# A nanobody against a DUF771 protein from Brochothrix thermosphacta

Target, a DUF771 domain-containing protein or possibly one domain of it: METEIEERLERIEERLKTIENMLKRQNLNNMTNWTVKDLAESTGRSTKYIKDRLVNNEVFMPKLESDGVVIYPEGVGGAININTKKMLHFIEENHSKIFGREVYK

Starting nanobody (VHH): QVQLVESGGGLVQSGDSLRLSCTASGRSVSTFDMGWYRQAPGKRRELVADIKPDGSTNYADSVKGRFTISRDNTKDTVYLQMNSLKPEDTAVYYCNAWPKGEPGFYWGKGTQVTVSS

Folding the sequences together gives this model.
Amino acid sequence: METEIEERLERIEERLKTIENMLKRQNLNNMTNWTVKDLAESTGRSTKYIKDRLVNNEVFMPKLESDGVVIYPEGVGGAININTKKMLHFIEENHSKIFGREVYK
Amino acid sequence: QVQLVESGGGLVQSGDSLRLSCTASGRSVSTFDMGWYRQAPGKRRELVADIKPDGSTNYADSVKGRFTISRDNTKDTVYLQMNSLKPEDTAVYYCNAWPKGEPGFYWGKGTQVTVSS
Repeated sequence: METEIEERLERIEERLKTIENMLKRQNLNNMTNWTVKDLAESTGRSTKYIKDRLVNNEVFMPKLESDGVVIYPEGVGGAININTKKMLHFIEENHSKIFGREVYK
Repeated sequence: QVQLVESGGGLVQSGDSLRLSCTASGRSVSTFDMGWYRQAPGKRRELVADIKPDGSTNYADSVKGRFTISRDNTKDTVYLQMNSLKPEDTAVYYCNAWPKGEPGFYWGKGTQVTVSS
């Protein structure tokens, strides 16, 4: 009886955590612009992973900038501005290039 | 497998024009984004121009109005017409083929463009 209740509470807590994460993801996807942190959260990867593989990758940077997916700062300390809708589209089209085993140079 | 071969580079004077060509072999590139990139010594490789299958184009701000990208899908060839060349255009120019929805992309070996003042 008591152990069964404890197991049910744990399952409910896990379900609540899942629902909270889904709501957070939904809010993130409704934003017009992302930081690198927002993009990393959206993909479930670290900011370092996203910078190395995508946003600061020398192969992708020119295309991301030219297509208006990312606006890069001119100076040190400036924030990278990511167009959310364009980035989601770019990821859809290039998923295997971004998230495959090779890091392109 | 796609092989890309660039041609048309060389040494020219400021104000001159050059036309670069890039021919693909191995598969048709008609559904790929095609583009020209350049890299000067000590600088990051940058996109110069690209052209999508539907013919829409993008240009780097530094070349707008001077450079024109075009493609001929019947020959699997992409061109870069470079007018009013400046010394700062000096770089190795690379052709790129960018297939969507699959892994990988293709680069040529590059062609040197040198613009003397």

The site was largely helical, running through target residues 58 to 67, parts of 90 to 97, and Tyr104. It offered hydrophobic surface at Val59, Phe60 and Pro62, with the charges of Lys63, Asp67, Glu93 and Lys97 around it. The nanobody's CDR1 and CDR2 faced Lys63 and Asp67, framework Tyr37 and Leu47 rested against Pro62, and CDR3 reached from Val59 to Tyr104. Both chains are numbered sequentially, without an antibody numbering scheme.

Every structure here was predicted, and every verdict on binding came from scoring those models, with nothing measured. Each step mutated the running best, initially the starting nanobody, and its mutations were dropped unless stated otherwise.

## The CDR loops around target Lys63 and Glu93

Step 1 introduced Val29Ile+Met34Ile+Gly101Asn. Binder Val29 and Met34 had no lasting contact with the target, and Gly101 only grazed target Glu93. Predicted affinity was essentially unchanged. Neither isoleucine engaged the target, while Asn101 formed a backbone-to-backbone hydrogen bond with Glu93. Binder Leu47 lost its contact with target Pro62, so gain and loss may have cancelled.

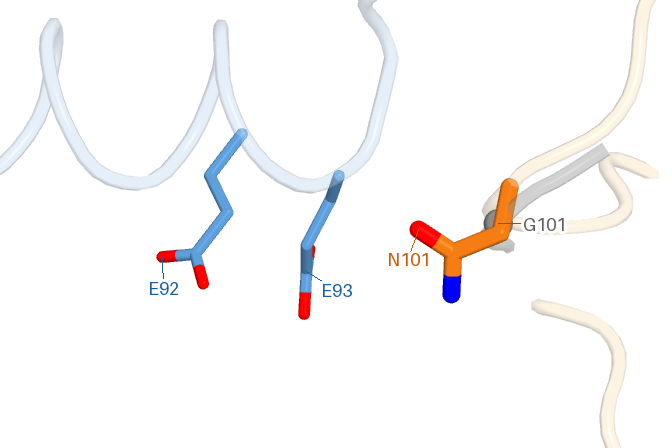
Gly101Asn beside target Glu92 and Glu93, with the old side chain gray, the new one orange and target residues blue. In every panel, a dashed line is a polar contact in that particular model; the description keeps to bonds found in a majority of the models.

Step 2 was Asp50Asn+Lys52His+Gly104Arg. Binder Asp50 had formed a salt bridge with target Lys63 while lying near the like-charged Asp67. Binder Lys52 sat near Lys63, another like-charge pairing, and Gly104 brushed target Lys97 and Tyr104. The variant underperformed in silico. It could not be placed reliably on the target, perhaps because Asn50 lacked the charge for the bridge or because Arg104 brought a positive charge toward Lys97.

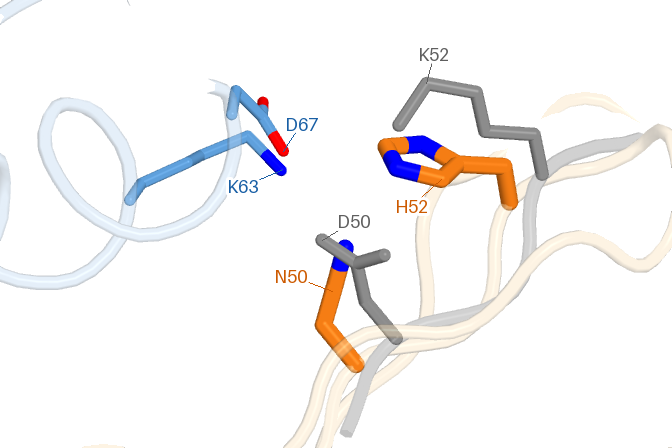
Asp50Asn and Lys52His near target Lys63 and Asp67.

In step 3, Trp98Leu+Lys100Ile+Glu102His altered CDR3. Binder Trp98 had lain against target Val59, Phe60, Lys63, Asn94 and Lys97, and hydrogen-bonded to Asn94. Lys100 leaned on target Glu93 and formed a salt bridge with it, and Glu102 made a backbone hydrogen bond to target Lys97. Predicted affinity fell, and no dependable binding mode emerged. Leucine lacks tryptophan's broad ring and hydrogen-bond donor, and isoleucine cannot pair with a carboxylate, so either loss could have mattered.

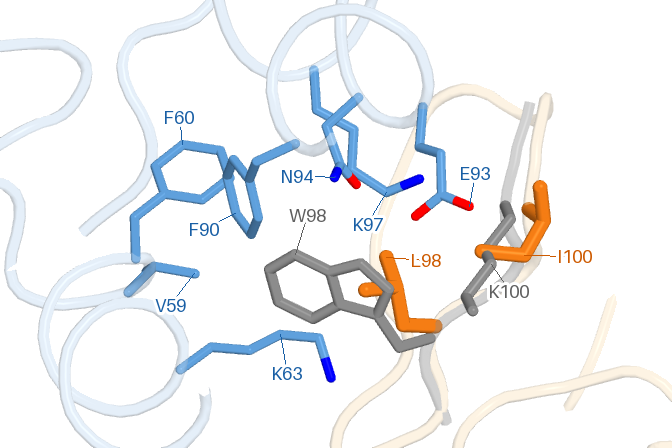
Trp98Leu and Lys100Ile laid onto the earlier pose, among target Val59, Phe60, Lys63, Glu93, Asn94 and Lys97.

Step 4 made the single mutation Met34Val, at a CDR1 residue with no stable target contact. The predicted effect was neutral. Val34 also stayed clear of the target, suggesting that this position tolerated a smaller hydrophobic side chain.

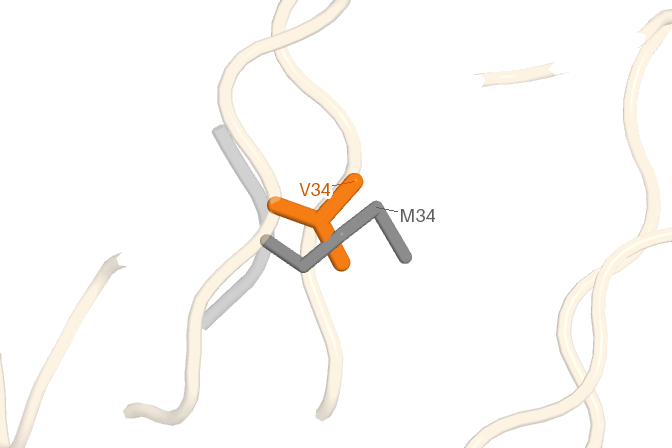
Met34Val, with no target residue close enough to draw.

Step 5 combined Asp33Leu+Asn58Arg+Lys100Phe. The original residues had made polar links: Asp33 a salt bridge to target Lys63, Asn58 a hydrogen bond to target Asp67, and Lys100 its bridge and packing with target Glu93. The predicted effect was negative, with the complex left uncertain. Replacing charged partners with hydrophobic groups probably cost more than any attraction between Arg58 and Asp67 could repay.

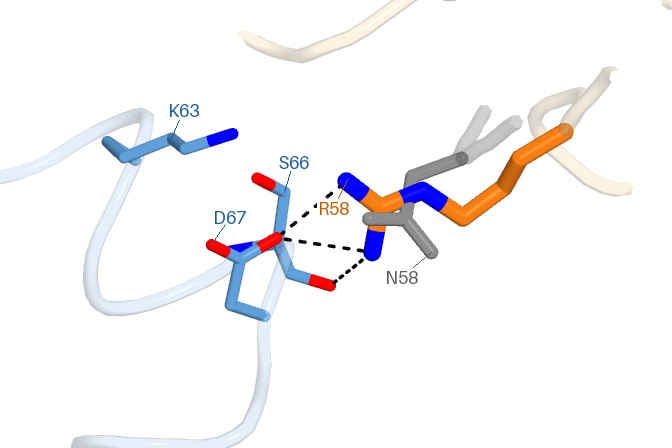
Asn58Arg near target Lys63, Ser66 and Asp67.

Asp50Val+Trp98Phe+Pro99Met followed in step 6. Binder Asp50 had paired with target Lys63, Trp98 had covered the patch around target Phe60 and Asn94, and Pro99 had made a backbone hydrogen bond to target Lys97. Predicted affinity dropped, and the model settled on no trustworthy arrangement. Valine removed a charge, phenylalanine removed the indole NH, and methionine released proline's backbone constraint, but their effects could not be separated.

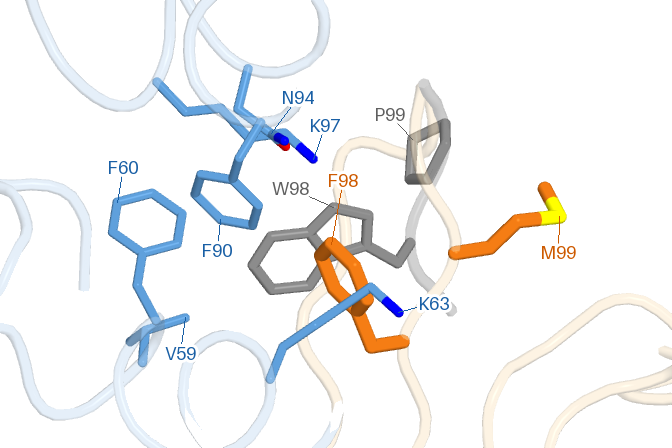
Trp98Phe and Pro99Met by target Val59, Phe60, Lys63, Asn94 and Lys97.

## The CDR3 tip and the CDR2 edge

Step 7 tested Pro103Asp, where the proline had only skimmed target Ser96 and Lys97. The variant performed on a par with the running best in silico. Asp103 gained a hydrogen bond to Ser96. Such a bond at an exposed edge competes with water, which may explain why it added little.

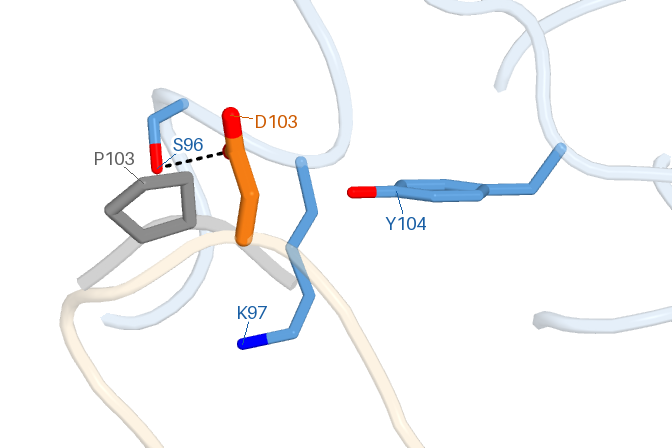
Pro103Asp near target Ser96, Lys97 and Tyr104.

Step 8 brought Glu102Gln+Gly104Glu+Phe105Thr. Binder Glu102 had its backbone bond to target Lys97, Gly104 lightly met target Lys97 and Tyr104, and Phe105 lay against both of these and target Val59. The predicted effect was negative, and the binding geometry was unresolved. Threonine would cover much less of that nonpolar surface, and replacing glycine may have restricted the loop's turn.

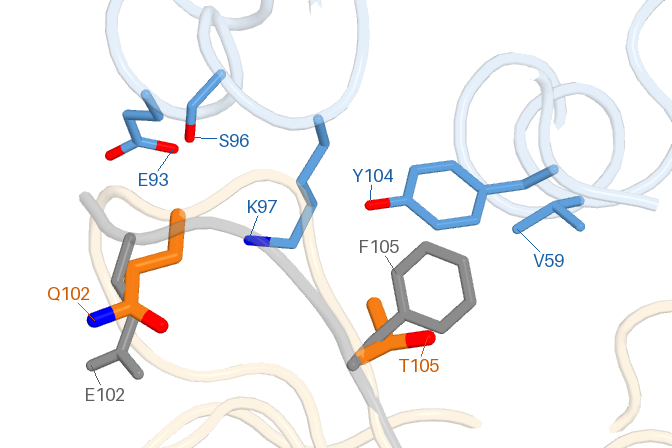
Phe105Thr and Glu102Gln laid onto the earlier pose, near target Val59, Ser96, Lys97 and Tyr104.

For step 9, the mutations were Asp33Arg+Gly101Asn+Pro103Tyr. Binder Asp33 had been salt-bridged to target Lys63, whereas Gly101 made only glancing contact with target Glu93, as did Pro103 with target Ser96 and Lys97. The variant underperformed in silico and had no credible placement. Asn101 had been tolerated in step 1, so suspicion fell on the charge reversal facing Lys63, although the bulky Tyr103 could also have contributed.

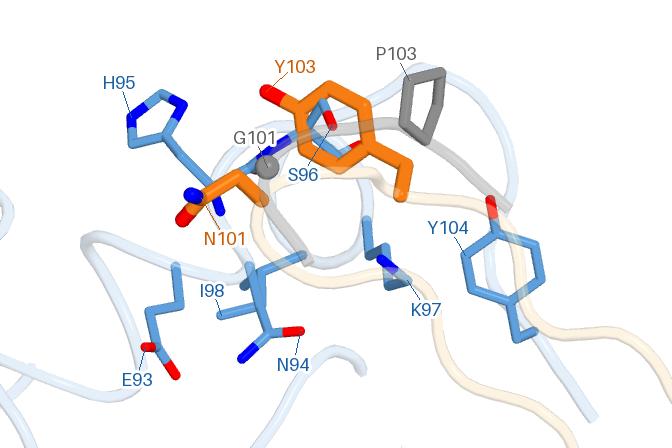
Pro103Tyr and Gly101Asn laid onto the earlier pose, along target Glu93, Ser96, Lys97 and Tyr104.

Step 10, Asn58Thr, replaced the binder residue that hydrogen-bonded to target Asp67. Predicted affinity held level. Thr58 gave up that bond and just reached target Ser66, while binder Asp50 no longer sat close to Asp67. Either the bond was worth little or relief of that repulsion made up for it.

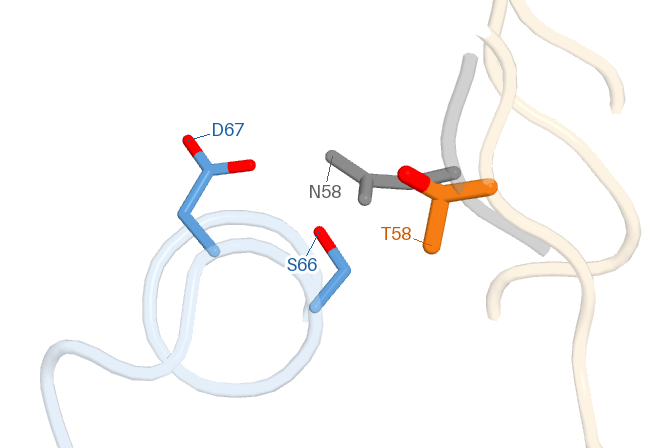
Asn58Thr beside target Ser66 and Asp67.

Step 11 applied Asp50Glu+Glu102Ile+Pro103Ile. Binder Asp50 had bridged to target Lys63 near Asp67, Glu102 had bonded through its backbone to target Lys97, and Pro103 had brushed target Ser96 and Lys97. Predicted affinity declined. With no reliable complex to inspect, one possible reason was that adjacent beta-branched, hydrophobic residues suited this polar turn poorly.

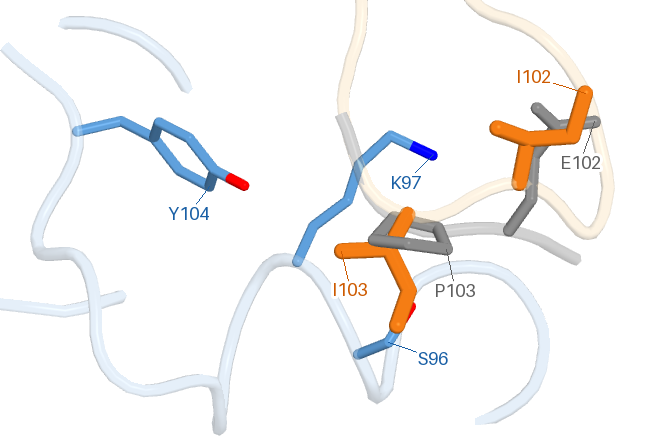
Pro103Ile and Glu102Ile laid onto the earlier pose, near target Ser96, Lys97 and Tyr104.

Step 12 applied Asp50Glu+Pro103Asp+Phe105Leu. Asp50 and Pro103 had the contacts just described, and Phe105 had rested on target Val59, Lys97 and Tyr104. Predicted affinity rose sharply, and the variant became the running best, carrying all three mutations forward.

Glu50 kept the bridge to Lys63 and remained near Asp67. Asp103 hydrogen-bonded to target Tyr104, and Leu105 stayed against Lys97 and Tyr104 without reaching Val59. Binder Trp98 lost its packing with Lys97, while binder Lys52 no longer lay near Lys63 and now formed a salt bridge with Asp67. In this design, binder Gly101 and Gly104 also made backbone hydrogen bonds to target Glu93 and Tyr104, respectively. Better charge pairing and a better-seated CDR3 plausibly explained the gain. No single mutation could take the credit, and Pro103Asp alone had been neutral.

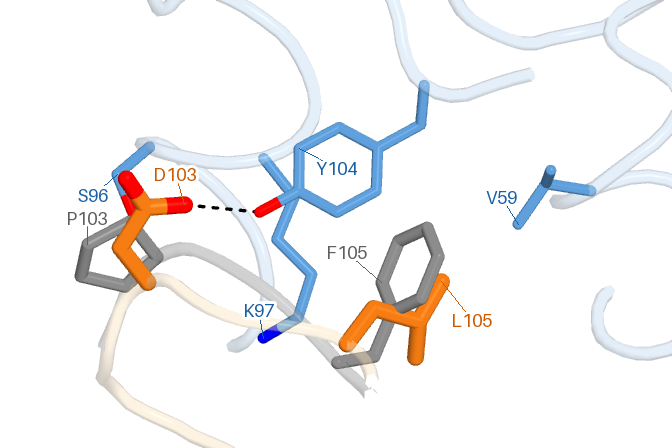
Phe105Leu and Pro103Asp among target Val59, Ser96, Lys97 and Tyr104.

## Target Asp67 and the surface around Lys97

Step 13 made Lys52Arg+Pro99Lys+Gly104Ala. Binder Lys52 had held the bridge to target Asp67, Pro99 had both packed and backbone-bonded with target Lys97, and Gly104 had backbone-bonded to target Tyr104. The predicted effect was strongly negative.

The nanobody shifted, leaving Arg52 and Lys99 without stable partners and Ala104 merely grazing Lys97. Binder Tyr37 gained hydrogen bonds to target Lys63 and Ser66, plus packing with Ser66. However, binder Asp33 lost its bridge to Lys63, and Trp98 came away from target Val59 and Phe60. Keeping a positive charge at 52 was not enough here, possibly because the proline and glycine replacements reshaped CDR3.

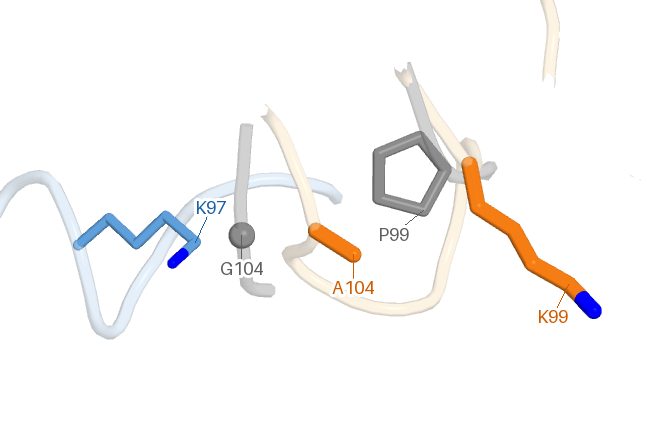
Gly104Ala and Pro99Lys near target Lys97, with the old binder laid onto the new pose.

In step 14, Lys52Gln alone replaced the residue bridging to target Asp67. Predicted affinity fell. Gln52 found no lasting partner, and the nanobody moved. Binder Tyr37 engaged target Ser66 and framework Arg44 formed a salt bridge with target Glu65, but the Asp33 bridge and the Trp98 contacts with target Val59 and Phe60 were again lost. Lys52 therefore seemed to help hold the whole nanobody in register.

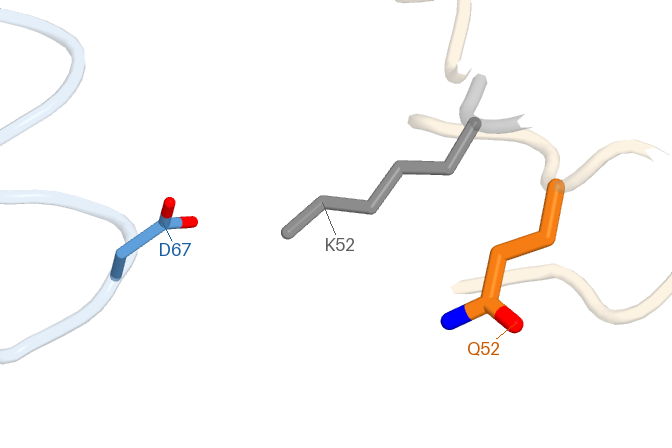
Lys52Gln near target Asp67.

Step 15 was Leu105Gln, at the residue lying against target Lys97 and Tyr104. The variant underperformed badly in silico, with no convincing docked arrangement. Glutamine is near leucine in size but polar, so this spot probably needed a nonpolar group against the tyrosine ring and the lysine's hydrocarbon stem.

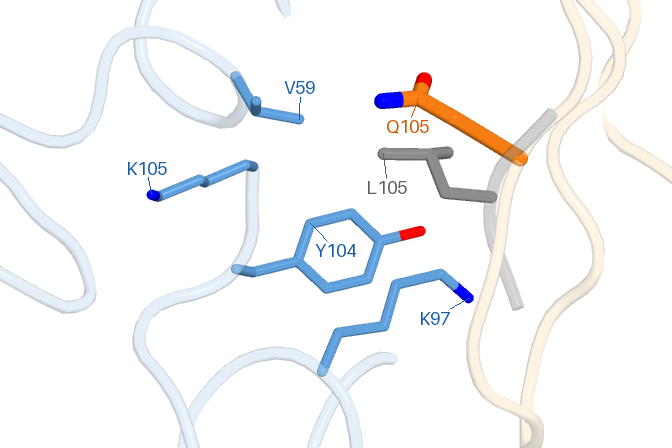
Leu105Gln among target Val59, Lys97, Tyr104 and Lys105.

Lys100Leu+Glu102Asp+Asp103Asn made up step 16. Binder Lys100 had packed and paired with target Glu93, Glu102 had backbone-bonded to target Lys97, and Asp103 had hydrogen-bonded to target Tyr104. Predicted affinity fell steeply, and the model could not position the nanobody with any certainty. Losing the charges at 100 and 103 may have loosened the loop, though shortening residue 102 could not be excluded as a cause.

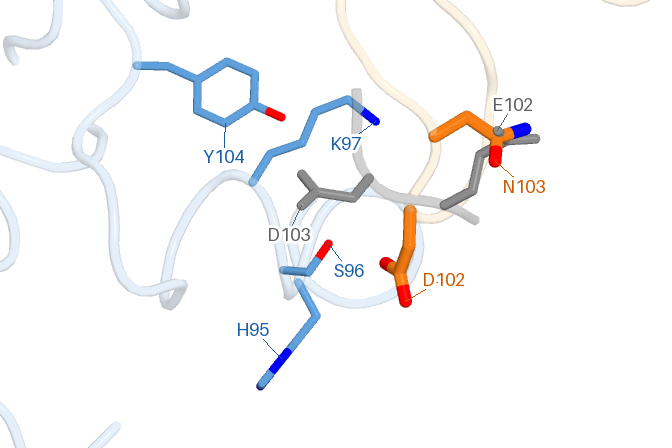
Asp103Asn and Glu102Asp near target Ser96, Lys97 and Tyr104.

## Target Asp67, Glu93 and Tyr104

Step 17 introduced Lys52Tyr+Asp54Lys+Gly101Asp. Binder Lys52 had bridged to target Asp67, Asp54 had no regular target contact, and Gly101 had shared a backbone-to-backbone hydrogen bond with target Glu93. The predicted effect was heavily negative, and no secure binding mode was found. Tyrosine could not keep the salt bridge, and Asp101 likely put a negative charge beside target Glu92 and Glu93.

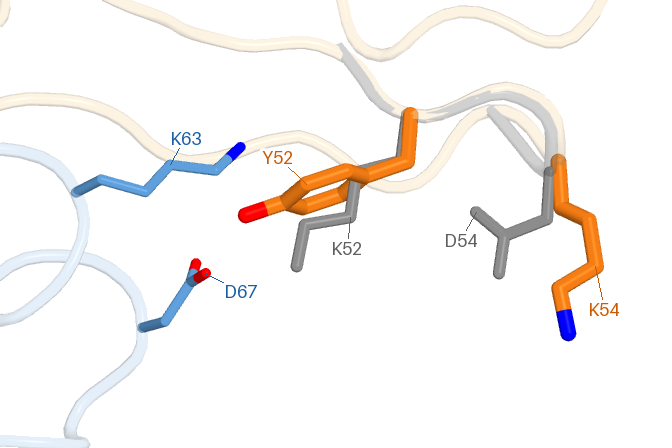
Lys52Tyr and Asp54Lys laid onto the earlier pose, near target Lys63 and Asp67.

Step 18 tested Gly101Tyr, where glycine had met target Glu93 through that backbone bond. The variant outperformed the running best in silico and replaced it, so Tyr101 was carried forward. The bond remained, and the new ring lay against target Glu92 and Glu93. It probably helped by covering the nonpolar stems of the glutamates without adding charge, contact that the smaller Asn101 had not made in step 1.

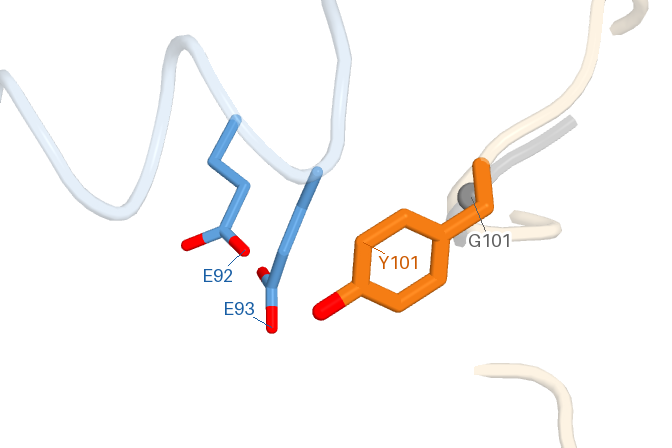
Gly101Tyr against target Glu92 and Glu93.

Step 19 combined Pro99Val+Asp103Asn+Leu105Ile. Binder Pro99 had made its backbone bond to target Lys97, Asp103 had a backbone bond to target Ser96 and a hydrogen bond to target Tyr104, and Leu105 had rested on Lys97 and Tyr104. Predicted affinity dropped a long way. Val99 kept the backbone bond, and Asn103 bonded to Ser96 but not Tyr104. Ile105 retained leucine's partners and added target Val59 and Phe60. These contacts did not readily explain so large a fall, although the lost Tyr104 bond or a less constrained loop may have played a part.

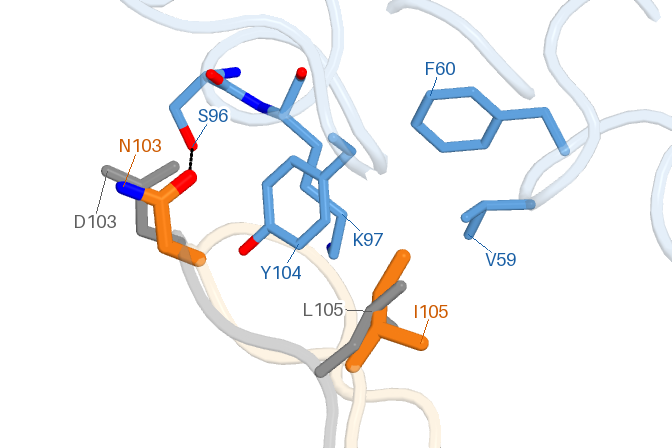
Leu105Ile and Asp103Asn among target Val59, Phe60, Ser96, Lys97 and Tyr104.

## What the target wanted

The best design overall came from step 18 and carried Asp50Glu+Gly101Tyr+Pro103Asp+Phe105Leu. It far outperformed the starting nanobody in silico, although its predicted interface was only moderately confident.

Final nanobody: QVQLVESGGGLVQSGDSLRLSCTASGRSVSTFDMGWYRQAPGKRRELVAEIKPDGSTNYADSVKGRFTISRDNTKDTVYLQMNSLKPEDTAVYYCNAWPKYEDGLYWGKGTQVTVSS

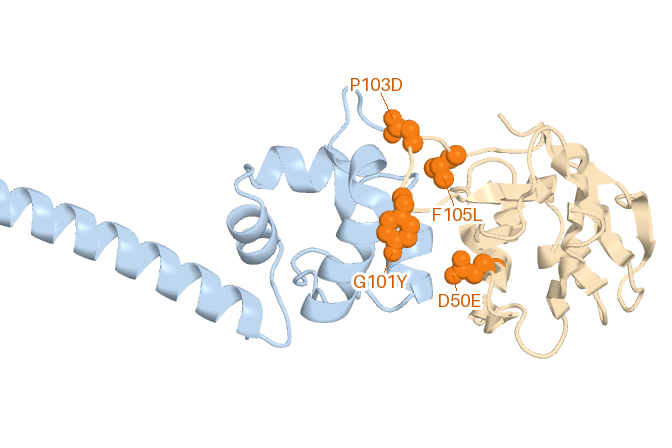
The whole final complex, with the target pale blue, the binder pale orange and side chains that differ from the start as orange spheres.

On one side of the site, the predictions favored matched charges: acidic binder residues at 33 and 50 for target Lys63, and lysine at 52 for target Asp67. Glu50 also hydrogen-bonded to target Ser66, and framework Tyr37 rested on target Pro62. Binder positions 29, 34 and 58 tolerated the conservative changes tried.

Along CDR3, the favored design kept Trp98 against target Val59, Phe60, Lys63 and Asn94, and Lys100 against target Glu93. Single mutations supported a large, uncharged ring at 101 over target Glu92 and Glu93, and a nonpolar residue at 105, best leucine among the designs tried, against target Lys97 and Tyr104. Between and beside these, binder Pro99, Glu102, Asp103 and Gly104 hydrogen-bonded to target Ser96, Lys97 and Tyr104, largely through the backbone.

The predictions argued most clearly against glutamine at binder position 52 or 105. Evidence from combined mutations also disfavored removing the acids facing target Lys63, shrinking Trp98, or replacing Pro99 and Gly104. Extra contacts elsewhere did not compensate in the models when these charge pairs or the CDR3 fit were disturbed.